Designing a minibinder against flavodoxin

The target is bacterial flavodoxin: MKVGIFYGSTTGNTENVANEICGMISGSQVAPIDGAEKADLESCDLLFFGASTWGLGELQDDWADALTMLRSANLKGKKVALFGLGDQETYSGTFVDGIKDIHDAAVEAGATIVGKCSSDGYDFQSSEAFVDDQFLGLPLDEENQSEMTGERIKEWVGQVLEESK

The starting binder is: VSKSKRKKRKKRRKRYKKKQYELRQKTVKKMKKEGVSKEIIIEFKLFMHLAFDIVMENDSDNDDAEEFFEDVVLIFLKYVGLLQ

Computed backbone of the complex, before any changes:
């Protein structure tokens, strides 16, 4: 099983999370989404896509530029797990909204989404990424809950790997 | 807009996001240390986001944007009594 981790990071926080996931999965590879081509995605069996949300629900710039490429990829038979960084207190009405567009593009490309999460332990008003009582991926909050990030990633990576079997 | 101008704007956008983030995080740390309320800190973060939007709406090839972010920080610090 080939595992690829693709991140869009402006300030480095999402890149740090992507590297942490990479360290937990032997033989996985991490790369920025900036400059990735559909063949890079199509070579993987399990993909992690991570992005921050900027301001009031805006998708991170590198991912916004990559959505057309992602939609054009053939991800049928592949698994995609999403992670998003946000600030649930400051942007409580748009918490981790940025991963919704990535989710929709991945589904359009034929991927199966794994690693959906409950809202347990989060305190927010609304999110476009919270659908049918689940987050479409792992929310992380380095502004308000940074002490929880390590355990959240560890537990979630275990969940994603189990769901990918 | 030409391809060269779009590439330069994208680079400026990334640089300005990094500068705004660095100033914002440094100031938030100071405000927390000095006991500034969570509500005021949230408002500061929102104003720094608005400052970024203003910069990008008026974006040019000069470096006045970083000075603008610093000015917003100074105004807030004066307002909350952390700058004499």
């Amino acid at each position: 099983m080939k595992v690829g981790i693709f991140y869009g990071s402006t300030t480095g926080n999402t890149e740090n999370v992507a590297n942490e996931i990479c360290g937990m999965i032997s033989g996985s590879q991490v790369a920025p989404i900036d400059g990735a081509e559909k063949a890079d995605l199509e070579s993987c069996d399990l993909l992690f896509f991570g992005a921050s949300t900027w301001g009031l629900g805006e998708l991170q710039d590198d991912w916004a530029d990559a959505l057309t490429m992602l939609r054009s990829a053939n991800l049928k038979g592949k698994k995609v797990a999403l992670f998003g960084l946000g600030d649930q207190e400051t942007y409580s009405g748009t918490f981790v909204d940025g991963i919704k567009d990535i989710h929709d593009a991945a589904v359009e490309a034929g991927a199966t989404i794994v690693g959906k999460c409950s809202s347990d332990g989060y305190d927010f008003q609304s999110s476009e990424a919270f659908v049918d009582d689940q987050f479409l991926g792992l929310p992380l909050d380095e502004e308000n809950q940074s002490e929880m990030t390590g355990e959240r990633i560890k537990e979630w990576v275990g969940q994603v790997l189990e769901e990918s079997k | 807009v030409s391809k060269s101008k779009r590439k330069k704007r994208k680079k400026r956008r990334k640089r300005y996001k990094k500068k705004q983030y660095e100033l914002r995080q440094k100031t938030v740390k100071k405000m927390k240390k000095e006991g500034v309320s969570k509500e005021i800190i949230i408002e500061f973060k929102l104003f720094m986001h608005l400052a970024f939007d203003i910069v990008m709406e008026n974006d040019s090839d000069n470096d006045d944007a970083e000075e603008f972010f610093e000015d917003v920080v100074l105004i807030f610090l004066k307002y909350v009594g952390l700058l004499q």

All structures and effects here come from computer predictions, and none has been measured in an experiment.

What happens when the binder's first helix takes the mutations K17R and Q20R? K17 packs against target T10 and W54 and forms a salt bridge with D61, while Q20 also rests on W54. The predicted effect is negative, and no reliable complex emerges. Two arginines may crowd W54, but their effects cannot be separated. The starting design remains the parent, the best design so far, on which each round builds.

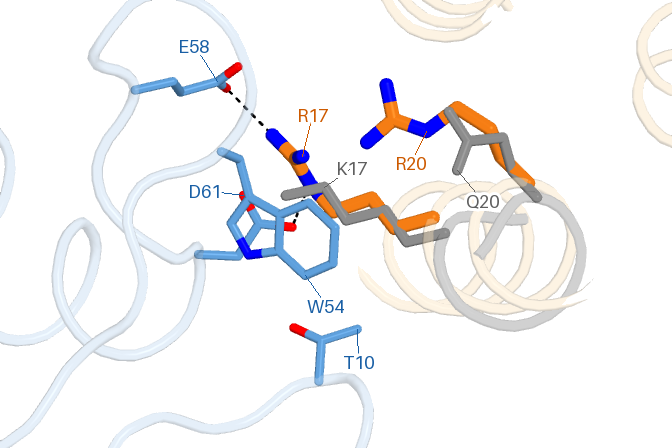
K17R and Q20R with target T10, W54, E58 and D61; in close-ups, old side chains are gray, new ones orange and target residues blue. Only one of the repeated predictions is pictured each time, with dashes for its possible hydrogen bonds; the text counts only contacts that most of the models share.

How does the second helix respond to L46V and F52L? L46 lies against target T90 and Y91, and F52 against W54. The pair is predicted to be tolerated, with no real change, and the parent stays. The smaller side chains only graze T90 and W54, suggesting that the original packing is not essential here.

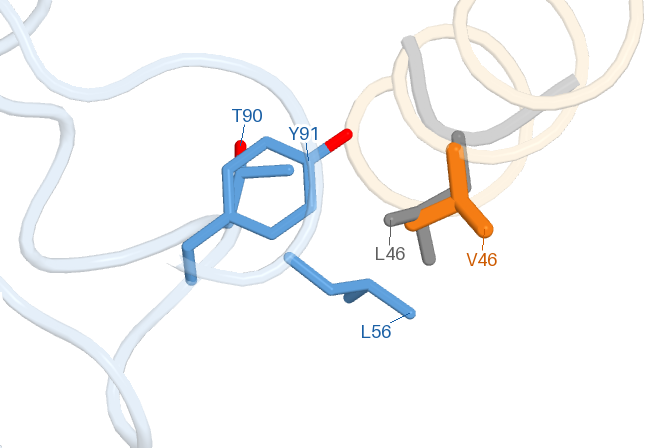
L46V with target L56, T90 and Y91.

What about K45L with H49I? K45 forms salt bridges with target D87 and E143 and touches T90, while H49 packs on W54 and G55. The calculation disfavors the pair and cannot place the binder with confidence. Leucine has no charge to offer the acidic residues, a plausible cause, though H49I may contribute.

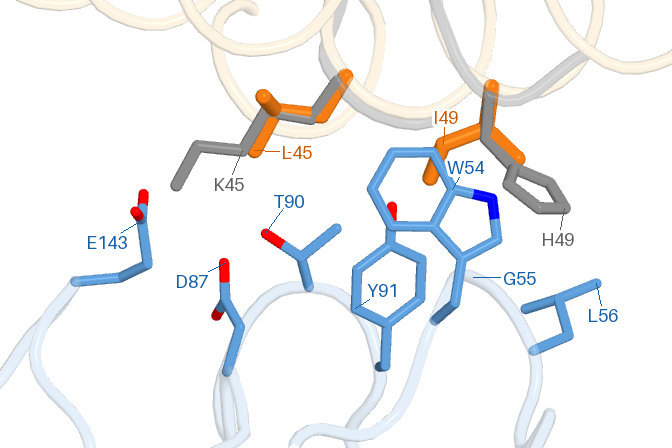
K45L and H49I, laid onto the parent's pose, with target W54, G55, D87, T90, Y91 and E143.

How does K45L fare alongside R24K and L46F? Besides the K45 salt bridges, this round involves R24, which brushes target W54, and L46, which rests on T90 and Y91. The variant is expected to be a weaker binder, again without a dependable pose. The recurrence casts suspicion on K45L without isolating it.

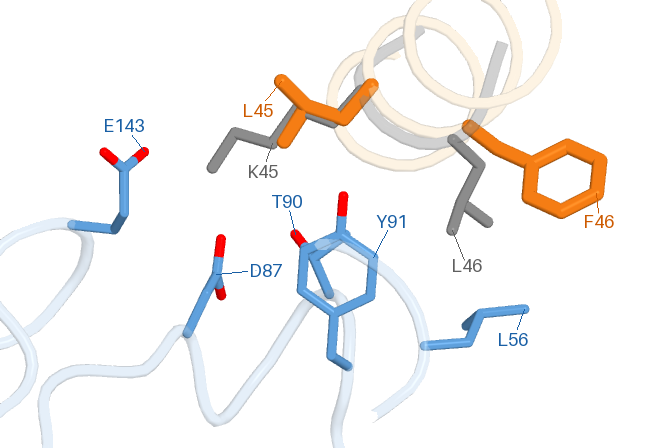
K45L and L46F, laid onto the parent's pose, with target L56, D87, T90, Y91 and E143.

What do K14A and K45R do? K14 makes only glancing contact with target T10, while K45 bridges D87 and E143. The predicted effect is negative. Yet A14 still grazes T10, and R45 keeps the lysine's contacts and adds a hydrogen bond to target N144, so the contacts do not explain the decline.

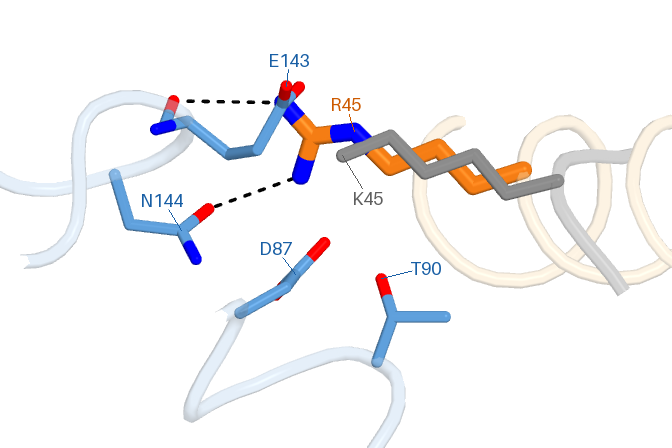
K45R with target D87, T90, E143 and N144.

What follows from R13H and K38R? R13 pairs with target E58 and D61, and K38 lies along E89, pairing with its charge. The combination is predicted to be damaging and leaves the binder's placement uncertain. Histidine is shorter than arginine and mostly neutral, so it may fail to hold those acids.

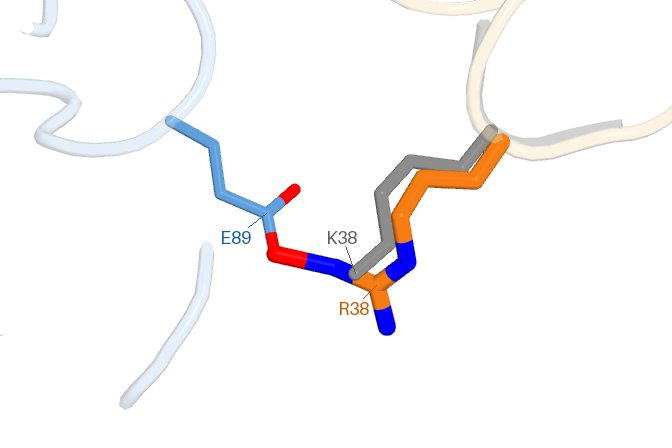
K38R with target E89.

How do K14P, Y21F and I42T work together? K14 skims target T10, Y21 packs on T11 and hydrogen-bonds to N13, and I42 sits against E89 and T90. The calculation strongly disfavors them and finds no convincing pose. Proline could disrupt the helix, phenylalanine lacks the hydrogen-bonding hydroxyl, and threonine offers less nonpolar surface; any of these might matter.

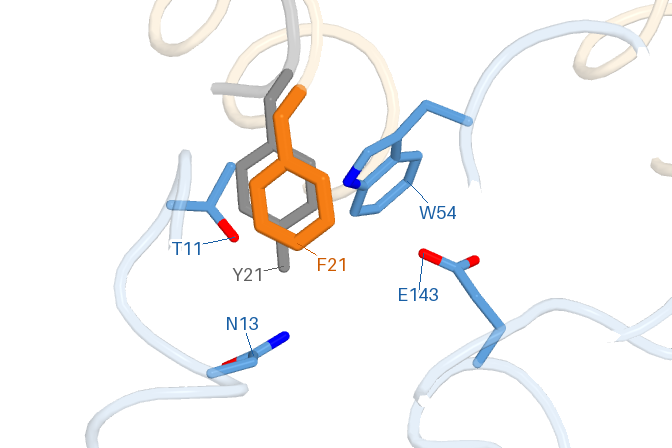
Y21F with target T11, N13, W54 and E143.

What comes of combining K17R, H49N and V72T? K17 contacts target T10, W54 and D61, H49 lies on W54 and G55, and V72, in the third helix, has no stable target contact. The predicted effect is positive, and this design becomes the parent. R17 keeps the packing but loses the D61 salt bridge, N49 just brushes G55 and Y91, and T72 stays clear. Binder Y21 gains packing on W54 and a hydrogen bond to E143, while Q20 and F52 leave W54. That rearrangement may be the benefit, though no single mutation can be credited. Evidently the earlier setback with K17R does not rule out arginine here.

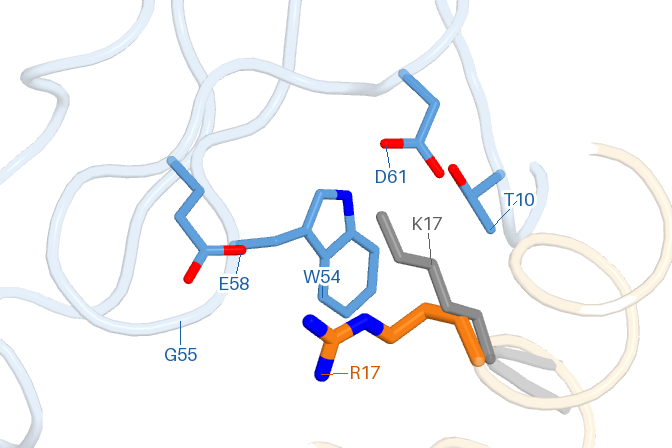
K17R with target T10, W54, G55, E58 and D61.

What is the effect of R13N and K45Q? R13 forms salt bridges with target E58 and D61, and K45 with D87 and E143. This variant is expected to be a much weaker binder, and its pose is unresolved. Neutral amides can form hydrogen bonds, but probably cannot replace positive charges at both acidic patches.

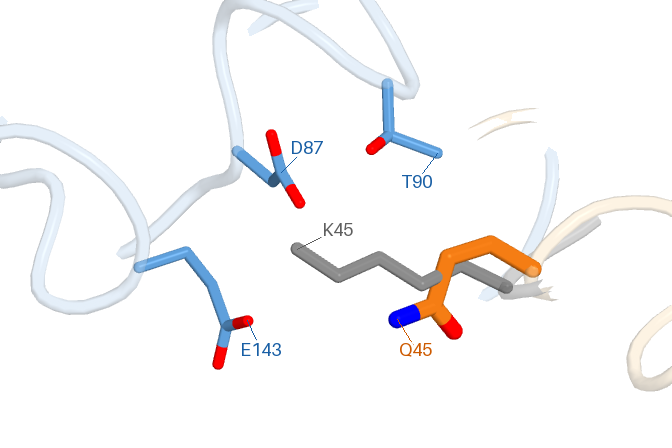
K45Q, laid onto the parent's pose, with target D87, T90 and E143.

How about R6H and K14M? R6 has no lasting target contact, and K14 in this parent forms a salt bridge with target D62. The pair is predicted to be highly advantageous and is carried forward. H6 packs on and hydrogen-bonds to target D65, M14 lies against T10, D61 and D62, and binder K10 gains packing on D61. Methionine's flexible, nonpolar chain may fit better than lysine while histidine extends the interface, but their shares are unknown.

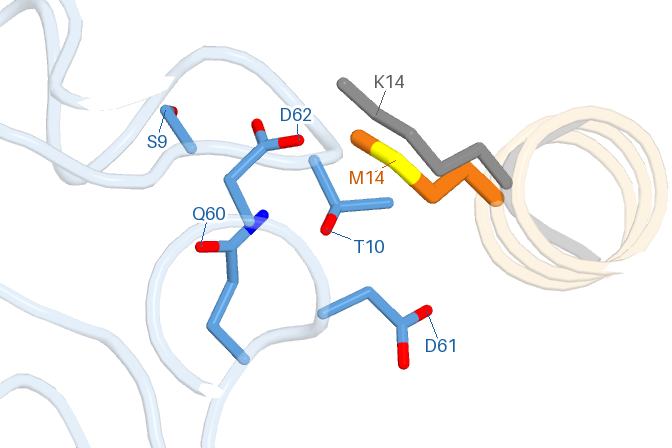
K14M with target S9, T10, Q60, D61 and D62.

Where do R24Q and T72V lead? R24 now pairs with target E143, while T72 has no consistent contact. The calculation favors the variant, making it the parent. Neither Q24 nor the restored V72 touches the target steadily, so the contacts leave the gain unexplained. Valine does generally suit a helix better than threonine, and the lost salt bridge appears dispensable.

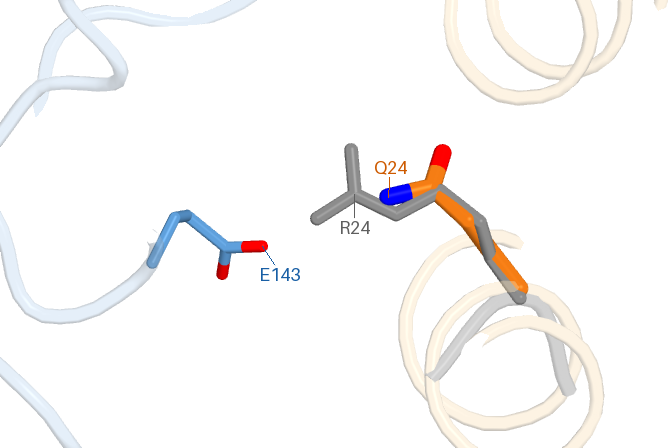
R24Q with target E143.

What happens with I40D and I75A? Neither isoleucine, in the second and third helices, makes sustained contact with the target. The predicted effect is neutral, and the parent is retained. The replacements also stay off the interface, which may be why they matter little.

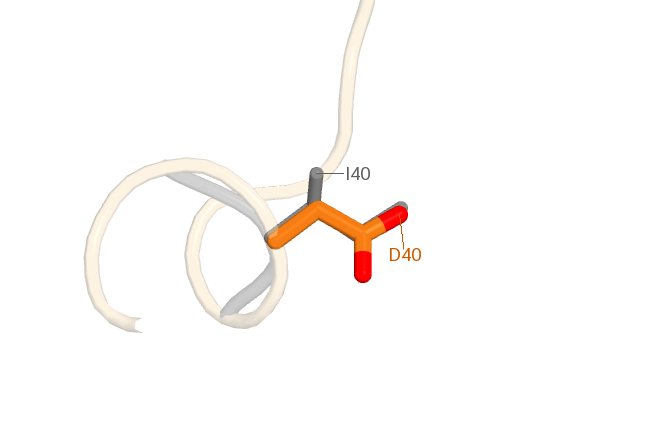
I40D, with no target residue close enough to draw.

How do L46I and N49S compare with the parent? L46 packs on target T90 and Y91, and N49 lightly touches G55 and Y91. They are predicted to be damaging. I46 keeps T90 but loses Y91, while S49 makes the same light contacts. Valine at 46 also lost Y91 in an earlier, tolerated pair, so that loss is an incomplete explanation.

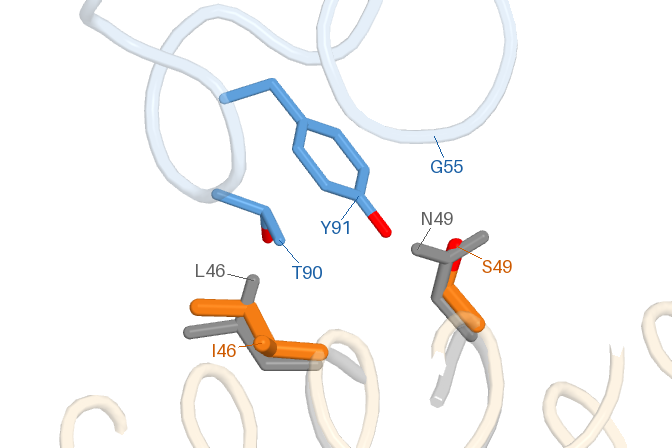
L46I and N49S with target G55, T90 and Y91.

What do K10R and I42Y bring? K10 forms salt bridges with target D34, D62 and D65 and packs on D61, while I42 rests on E89 and T90. The predicted effect is strongly negative. R10 pairs with D61 and D65, leaving D34 and D62 to binder K11, and Y42 touches only T90. Binder H6 and L46 lose packing on D65 and T90, respectively. Larger side chains may unsettle both helices despite preserving the charge.

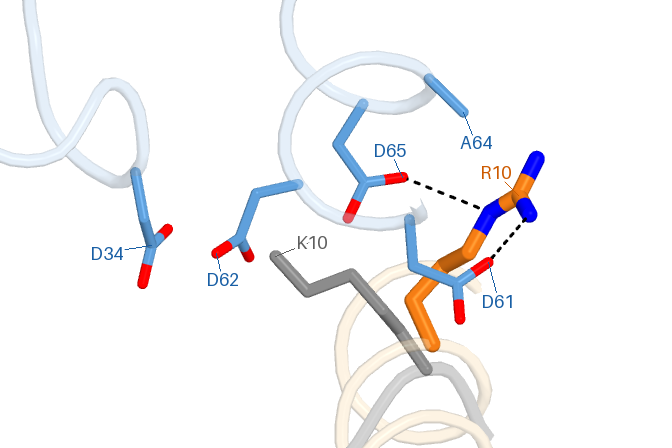
K10R with target D34, D61, D62, A64 and D65.

What results from Y21W, L46Y and D53Y? Y21 packs on target T11 and W54 and hydrogen-bonds to N13 and E143, L46 contacts T90 and Y91, and D53 sits near the like-charged E58. A weaker binder is expected. Y53 replaces that repulsion with a hydrogen bond, but W21 keeps only its packing and Y46 touches only Y91. The lost hydrogen bonds at 21 may outweigh the gain.

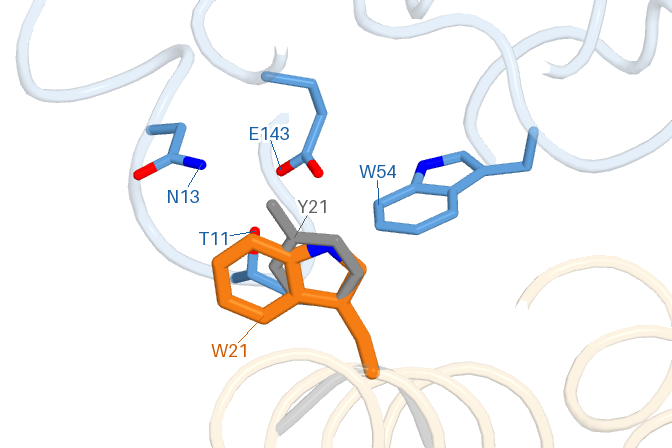
Y21W with target T11, N13, W54 and E143.

How does the binder take K10S, I42W and L46F? K10 engages target D34, D61, D62 and D65, I42 covers E89 and T90, and L46 meets T90 and Y91. The set is heavily disfavored by the calculation. S10 only hydrogen-bonds to D65, W42 retains just T90, and F46 loses steady contact. Binder K7 picks up D34 and new hydrogen bonds form to T90 and Y91, apparently too little to offset the lost charge and packing.

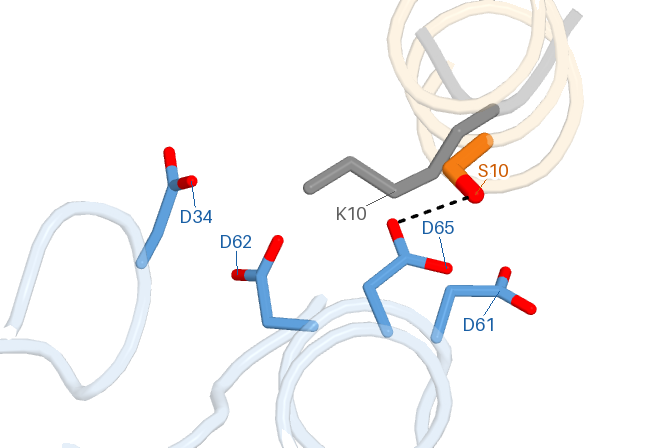
K10S with target D34, D61, D62 and D65.

What if K10R is paired with Y21L? K10 sits among the target's aspartates, and Y21 contacts T11, N13, W54 and E143. The pair is predicted to be severely damaging. R10 again gives up D34 and D62 to pair with D61 and D65, and L21 packs without hydrogen bonding. Binder H6, M14 and K18 also lose some packing, suggesting a less well seated first helix.

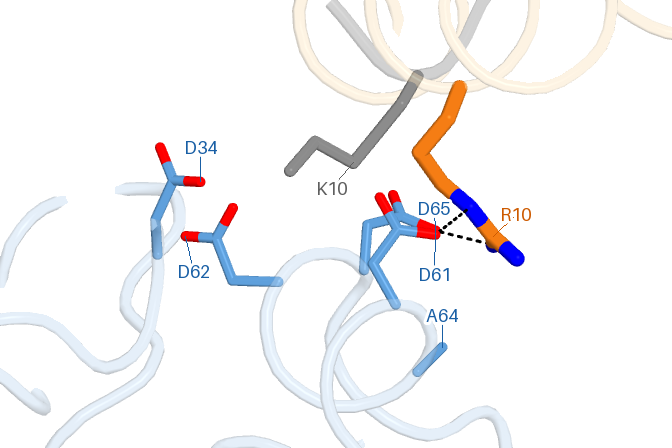
K10R with target D34, D61, D62, A64 and D65.

What is the result of L23F, L50E and D64A? None of these binder residues touches the target consistently. The predicted effect is negative. Their replacements make no stable contacts either, so the interface offers no explanation, although a charge in place of L50 could disturb the binder's own fold.

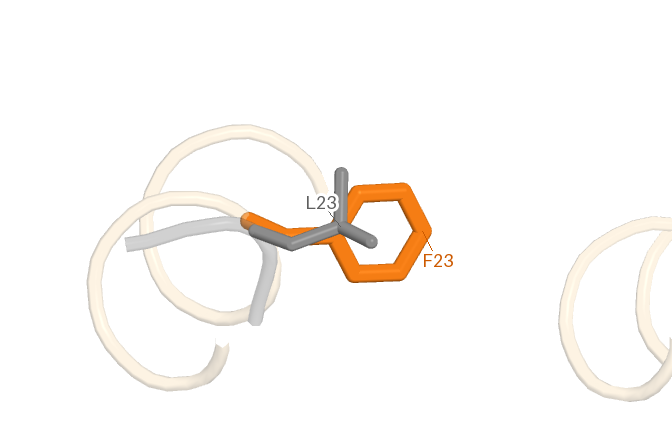
L23F, with no target residue close enough to draw.

The best design overall carries R6H, K14M, K17R, R24Q and H49N. It has a confidently modelled interface and is predicted to be much better than the start: VSKSKHKKRKKRRMRYRKKQYELQQKTVKKMKKEGVSKEIIIEFKLFMNLAFDIVMENDSDNDDAEEFFEDVVLIFLKYVGLLQ

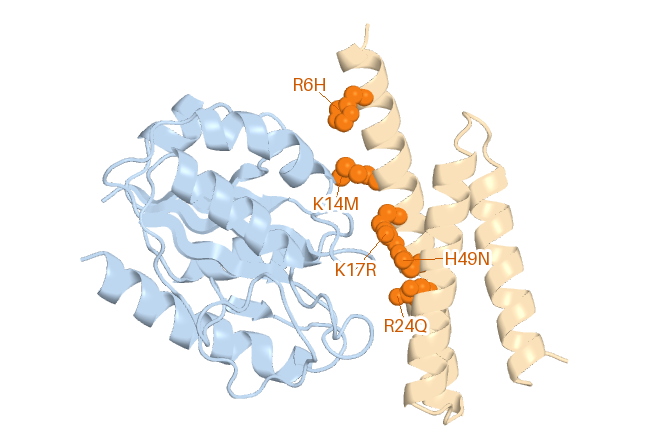
The final complex, with the target pale blue, the binder pale orange and side chains that differ from the start as orange spheres.

The predictions favor a binder that meets flavodoxin's acidic surface with well-placed positive charges: K10 for target D34, D62 and D65, R13 for E58 and D61, K38 for E89, and K45 for D87 and E143. Binder R17 packs on T10 and W54 and, in the final model, also pairs with E58. Between the charges, the predictions favor tyrosine at 21, whose ring packs on T11 and W54 while its hydroxyl can reach N13 and E143. They also favor H6 against D65 together with nonpolar M14 against T10, D61 and D62, and medium-sized aliphatic residues at 42 and 46 over the target's E89 to Y91 loop.

The calculations argue against removing the charge at binder positions 10, 13 or 45, replacing Y21, or putting aromatic rings at 42 or 46. Even arginine for lysine at 10, 38 or 45 appears only in disfavored variants. Because every round combines mutations, these are patterns across designs rather than proven effects of single residues.